# Substitutions in an antibody Fv against a Pseudomonas thiaminase-2/PQQC protein

The target was a thiaminase-2/PQQC domain-containing protein from Pseudomonas.

Target sequence: MPSKAFIKGFRHELANRAFAFLAVGRMAERLDGDARGLFWKTYLDLEVFNGPRYEAAARRWGLGVTPGIASRLKAWAVSSVPKACHGLLLKVVYRETLKYLEWLKDLRRQGPADARAFLDYMVHQEEVQIEMMRIALSGRYSEITGSADDFFLKYNGRVLLFNDGEPCTFD

Starting Fv, with VH and VL each numbered sequentially: VH: EVQLVESGAEVKKPGSSVKVSCKASGYSLRSTPNHWVRQAPGQGLEWMGGIVVREDKTYYAQKFQGRVTITADESTSTAYMELSSLRSEDTAVYYCAREFYRDYRYQVVWGQGTTVTVSS VL: QSALTQPASVSGSLGQSVTISCTGTSSDVGGGYIVSWYQQHPGKAPNLMIYESTRASGVSNRFSGSKSGNTASLTISGLQAEDEADYYCSSYTSSNHLVFGGGTKLTVL

In silico complex, binder last:
Amino acid sequence: MPSKAFIKGFRHELANRAFAFLAVGRMAERLDGDARGLFWKTYLDLEVFNGPRYEAAARRWGLGVTPGIASRLKAWAVSSVPKACHGLLLKVVYRETLKYLEWLKDLRRQGPADARAFLDYMVHQEEVQIEMMRIALSGRYSEITGSADDFFLKYNGRVLLFNDGEPCTFD
Amino acid sequence: EVQLVESGAEVKKPGSSVKVSCKASGYSLRSTPNHWVRQAPGQGLEWMGGIVVREDKTYYAQKFQGRVTITADESTSTAYMELSSLRSEDTAVYYCAREFYRDYRYQVVWGQGTTVTVSS
Amino acid sequence: QSALTQPASVSGSLGQSVTISCTGTSSDVGGGYIVSWYQQHPGKAPNLMIYESTRASGVSNRFSGSKSGNTASLTISGLQAEDEADYYCSSYTSSNHLVFGGGTKLTVL
């Protein structure tokens, strides 16, 4: 029985996941074969992993996951930044993600107690994004491909996100 | 392409130890679990334990606690399983397996298996 | 650790369907952990066929997986001779251990 304030905030998080999926997907395609593309490919794996888990939460609270026009335009704009500006883009994305993490922690605090496992997942997936960004900003792109593996292992059916005994599934 | 190659077959006496190696290629050992699973002749699969190098965590099935040691060497991309105080019932094929999520799917890769025979 | 219960054997005729069950407890299969299915031909390592309801790469759409309560099921439709093999389920537990079922020998008649 989530509060109206939580539902409003979670709708924003859903829109952000939809935005990220579109933007990251296009960046991964544009940088295919580039060392910098290892970051975006791993991030795309993360957002595909997120999809069923966020869809389960959205379904639980009667919310949609379809990206709106604004999210699509924002994704197109961010993913159209020239390759020469990639370093600046990554620095900006990193700073914004740090701020968003703090906002997500506050959203988690507002959330229903019976969904705490999912809300911890929601915060943790953002922390993984930050770690991937730190590795990328240090130039160690080869370390990014496996940097989310601990997260995938933890949440790929080894932690229950909702207490009804049904894990998130995908495809 | 991820491949796991295990060490060769061994014949051991009761009371001794065996150490089986599992060399990975095409992927880092650091961030994904390396499992050890054995299969006695005519029997089913039995999980022995596993290691996640990045977490510095090793997991052992209760049946093997105290007899099995699982380690890894990142510099050679090789995981090891050592089973001590061998008995005839430890005669089995020993597999390593590696699980990971990549390219939008869960994947599990198995070594070819190492036959360990324990006989007097 | 909990053991997963599978029938020792099942059989079916060419072109028919069979279902192999895998029953655990609330601390594994019933706890919402991923259930995987492996096929093993004699003398070979196991191969992943299904995790939850998802087929592994290259696996025929004749194979499907489902789960309800403490029981997972592997269904093989349109049986072919090459489907004759041993089949194992596995699950993680609440203690982060991996457990296997006892295995099921599928005979194609």

All interfaces were computer-generated, and effects on binding were predicted from them rather than measured.

## 1. VH D103→Y/Y104→W

The variant bearing VH D103→Y/Y104→W was predicted to bind far worse than the starting design, which served as the reference. VH D103 had formed a salt bridge with target K41, while VH Y104 had rested against target L44, D45 and V48. The variant could not be placed reliably on the target. Two enlarged neighbours may have crowded the helix, but their effects were not separated.

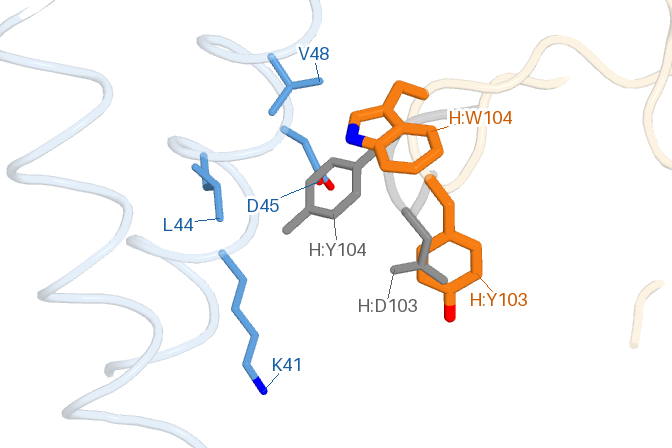
VH D103→Y/Y104→W, with old side chains in gray, new ones in orange, and target K41, L44, D45 and V48 in blue. Throughout, dashed lines are the polar contacts of just the one model drawn; the discussion ignores those that don't recur across predictions.

## 2. VH T32→K/VL G32→F

With VH T32→K/VL G32→F, computed binding came out weaker than for the reference. VH T32 had only grazed target D149, as VL G32 had target L160 and P167. No dependable binding geometry emerged, and such faint contacts did little to explain the loss.

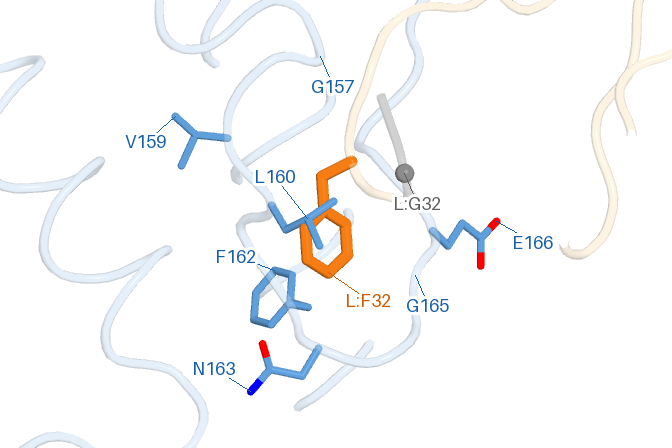
VL G32→F, overlaid on the reference pose, near target G157, V159, L160 and F162.

## 3. VL G31→N/Y92→F

For predicted binding, VL G31→N/Y92→F was about neutral, and the reference was retained. VL N31 brushed target L160 as the glycine had, and VL F92 kept its ring against target R158, suggesting that the tyrosine hydroxyl was dispensable. VH T32 and E99 gained contact with target L153, and VH E99 formed a salt bridge with target R158, without net benefit.

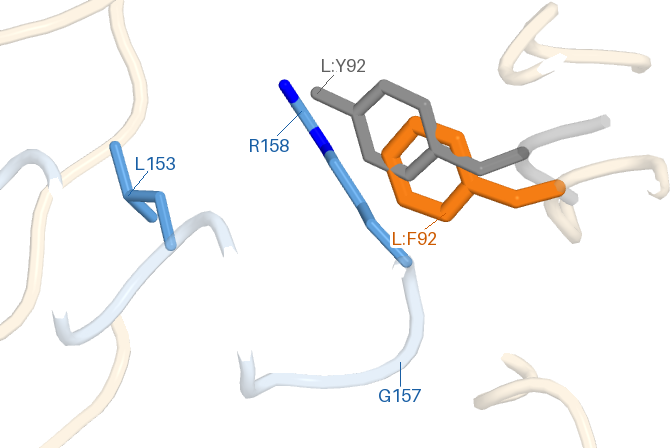
VL Y92→F beside target L153, G157 and R158.

## 4. VH S31→F/Y106→W

VH S31→F/Y106→W pushed modelled binding downward from the reference. VH S31 had lightly touched the acidic target pair D149 and D150, and VH Y106 had lain against target N156. The new contacts were uncertain. A phenyl ring might sit poorly beside carboxylates, or the larger indole might not have fitted.

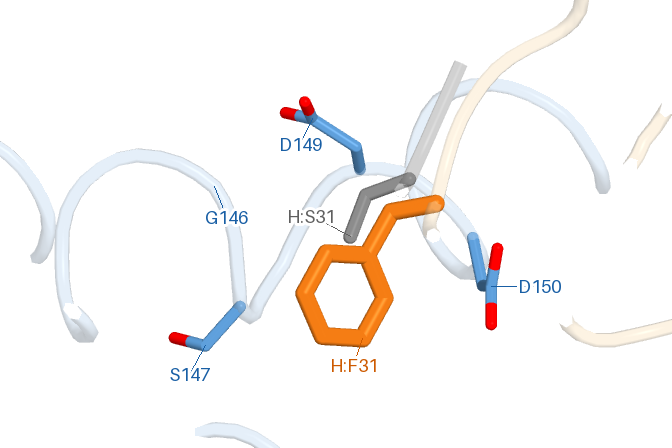
VH S31→F near target G146, S147, D149 and D150.

## 5. VH R102→L/Y104→V

The Fv carrying VH R102→L/Y104→V was predicted to hold the target far less well than the reference. VH R102 had leaned on target T145 and paired with target D149, a salt bridge that leucine cannot make. Valine probably could not span target L44, D45 and V48 as VH Y104 had. The complex was too uncertain to confirm either explanation.

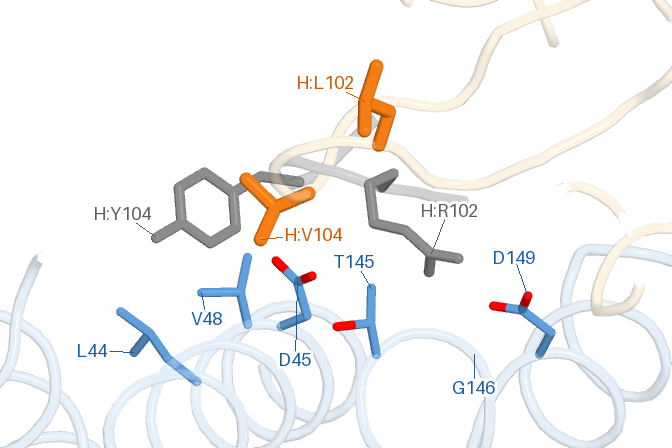
VH R102→L/Y104→V, overlaid on the reference pose, with target L44, D45, V48, T145 and D149.

## 6. VH S31→G/VL G30→A

With VH S31→G/VL G30→A, predicted binding was weaker than for the reference. Both positions had been marginal, VH S31 beside target D149 and D150, and VL G30 beside target G165. These contacts did not explain the result, and the variant had no well-defined placement. Removing one glycine and introducing another may have altered the preferred loop shapes.

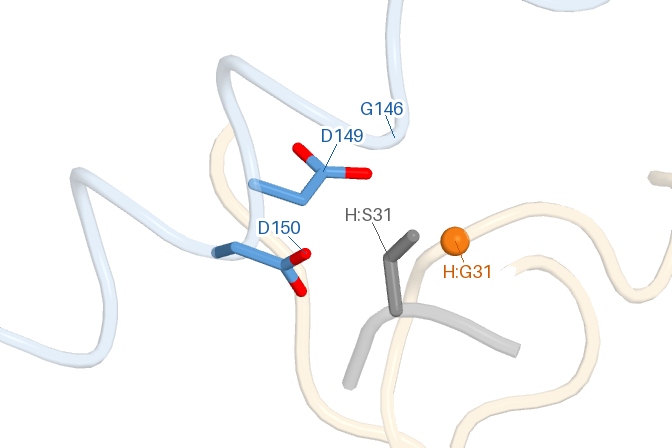
VH S31→G near target G146, D149 and D150.

## 7. VL Y92→D

For computed binding, VL Y92→D was highly detrimental relative to the reference. The tyrosine had packed against target R158, and although aspartate could in principle pair with arginine, no trustworthy complex resulted. Since phenylalanine had been tolerated in variant 3, the target arginine appeared to need a broad aromatic surface here more than an opposite charge.

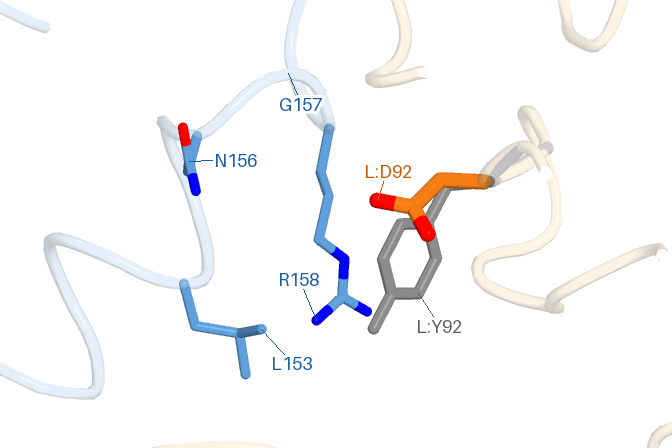
VL Y92→D, overlaid on the reference pose, with target L153, N156, G157 and R158.

## 8. VH R102→T

VH R102→T drove predicted binding below that of the reference. Threonine, short and neutral, could not reproduce the salt bridge to target D149 and may have fallen short of target T145, although its own contacts were unresolved. This single substitution suggested that the arginine's reach or charge mattered in the starting interface.

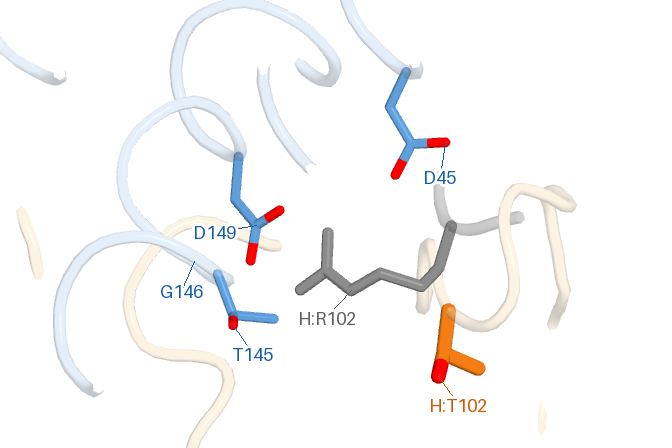
VH R102→T, overlaid on the reference pose, with target D45, T145, G146 and D149.

## 9. VH D103→N

The variant bearing VH D103→N was predicted to bind better than the reference, and took its place. The salt bridge to target K41 gave way to a backbone hydrogen bond with target D45. Asparagine is nearly the same size as aspartate but uncharged, so it may have eased repulsion from target D45 and D149. A salt bridge need not be an advantage when like charges lie nearby.

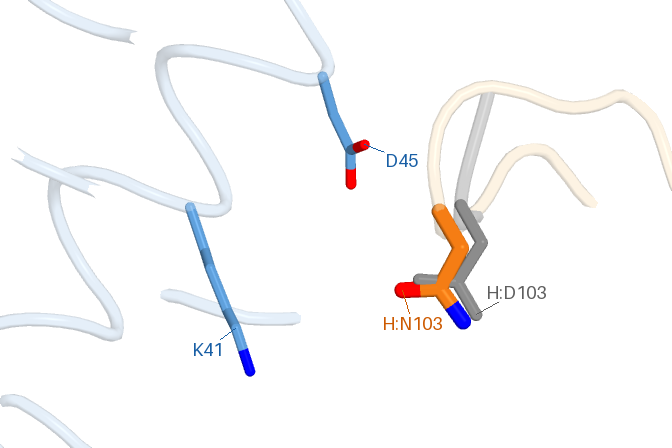
VH D103→N beside target K41 and D45.

## 10. VH P33→I/VL I34→L

With VH P33→I/VL I34→L, modelled binding came out far stronger than for the reference, and both substitutions were carried forward. VH P33 had contacted target L153, whereas isoleucine reached both L153 and R158. VL I34 had lain against target N156 and G157; leucine stayed against G157 and made a backbone-to-backbone hydrogen bond with it.

The Fv also shifted. VH E99 and Y101 closed onto target L153, and VH Y101 onto target D149, while VH S31 and T32 drew away from target D149 and VH V52 from target L153. A closer fit where the helix meets the following loop probably contributed, but neither substitution could be credited alone.

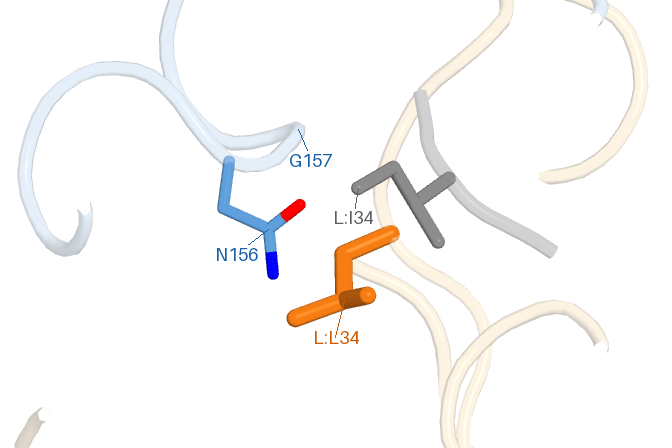
VL I34→L beside target N156 and G157.

## 11. VH Y27→K/Q107→Y

For predicted binding, VH Y27→K/Q107→Y was beneficial, and this variant became the reference. VH Y27, initially hydrogen-bonded to target D149, by now only skimmed it. Neither new residue made a persistent target contact, nor had VH Q107, so contacts left the gain unexplained. Longer-range attraction between lysine and the acidic helix was one possibility, and support of the CDR-H3 loop by tyrosine another.

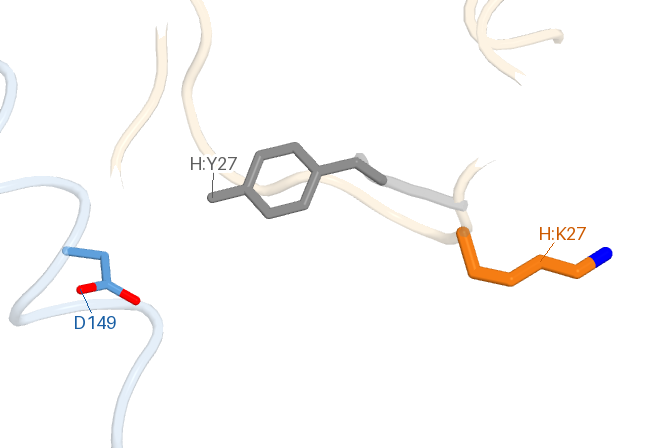
VH Y27→K with target D149.

## 12. VH T32→Y/R54→H

VH T32→Y/R54→H sent computed binding far below that of the reference. VH Y32, like the threonine, scarcely met target L153. VH H54 still touched target D150 but lacked the arginine's salt bridge, as expected of a shorter, mostly neutral side chain. The backbone hydrogen bonds from VH N103 and Y104 to target D149 also disappeared. Losing these polar links probably mattered, although either substitution could have contributed.

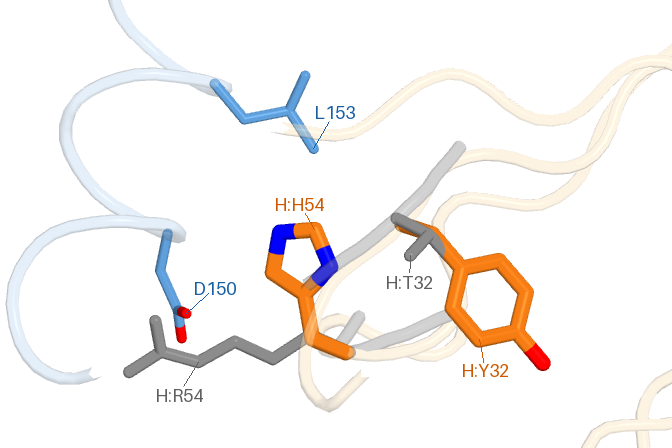
VH T32→Y/R54→H beside target D150 and L153.

## 13. VL G32→D/N96→F

The Fv carrying VL G32→D/N96→F was predicted to bind about as well as the reference, and was not carried forward. VL D32 kept a glancing contact with target L160 and added one with target G157. VL F96 settled against target R158, which the asparagine had hardly reached, but the added contact brought no evident advantage.

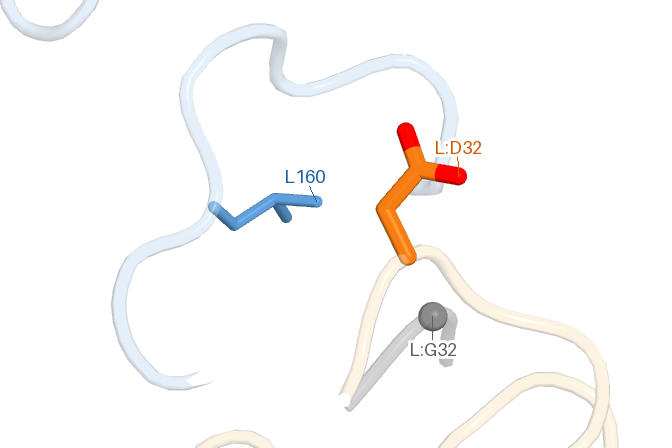
VL G32→D near target L160.

## 14. VH R30→K

With VH R30→K, modelled binding was about equal to that of the reference, which was kept. Neither side chain engaged the target consistently, and the exchange preserved the positive charge, which probably explained the indifference.

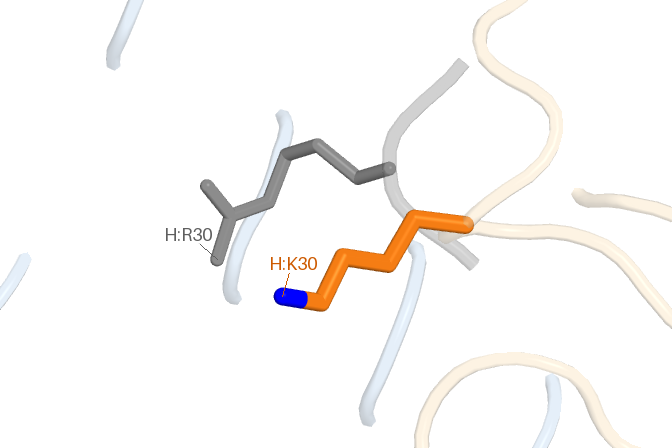
VH R30→K, with the reference overlaid on the variant's pose and no target residue near enough to draw.

## 15. VL S94→G/N96→F

For predicted binding, VL S94→G/N96→F was essentially neutral, leaving the reference unchanged. VL position 94 had no lasting target contact as serine or glycine, while VL F96 lay against target R158 and V159. As in variant 13, more surface against this loop did not amount to a net gain.

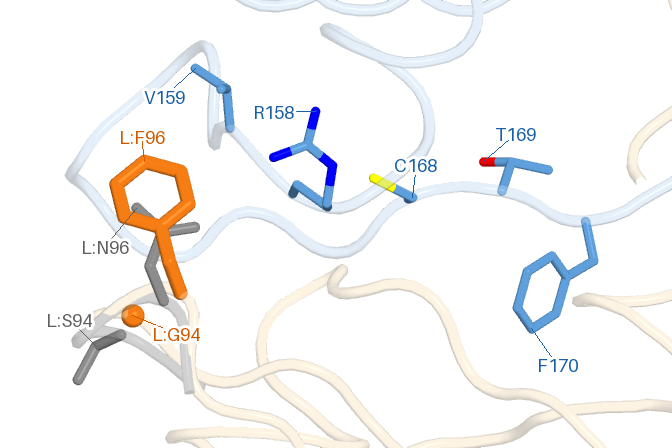
VL S94→G/N96→F with target R158, V159, C168, T169 and F170.

## The preferred design and what the target favours

The best design overall was variant 11, predicted to bind far better than the starting Fv. It carried VH Y27→K/P33→I/D103→N/Q107→Y and VL I34→L, and its interface was modelled with confidence.

Final sequence: VH: EVQLVESGAEVKKPGSSVKVSCKASGKSLRSTINHWVRQAPGQGLEWMGGIVVREDKTYYAQKFQGRVTITADESTSTAYMELSSLRSEDTAVYYCAREFYRNYRYYVVWGQGTTVTVSS VL: QSALTQPASVSGSLGQSVTISCTGTSSDVGGGYLVSWYQQHPGKAPNLMIYESTRASGVSNRFSGSKSGNTASLTISGLQAEDEADYYCSSYTSSNHLVFGGGTKLTVL

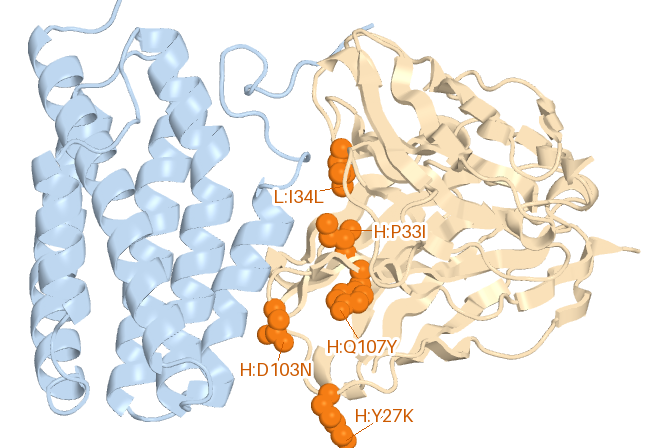
The final complex, with the target in pale blue, the Fv in pale orange and side chains that differ from the start as orange spheres.

On the target's helices, the predictions favoured two CDR-H3 tyrosines. VH Y104 covered target D45, V48, F49 and F152 and made a backbone hydrogen bond to target D149. VH Y101 covered target D149, F152, L153 and N156, hydrogen-bonding to the last. The acidic surface appeared to suit neutral polar or positive partners: VH N103 hydrogen-bonded to target T145 and D149, and VH R54 formed a salt bridge with target D150, which the small VH S31 also touched.

Toward the adjoining loop, the predictions favoured aliphatic side chains, tested only as a pair: VH I33 against target L153 and R158, and VL L34 against target G157. VH E99 also met target L153, and VL Y33 met target L160. Target R158 was best matched by an aromatic ring at VL position 92, either tyrosine or phenylalanine.

The predictions argued against aspartate at VL position 92 and, in the starting pose, threonine at VH position 102. Paired substitutions gave less specific warnings against replacing VH Y104 or R54, or putting large side chains at VH positions 31 and 32.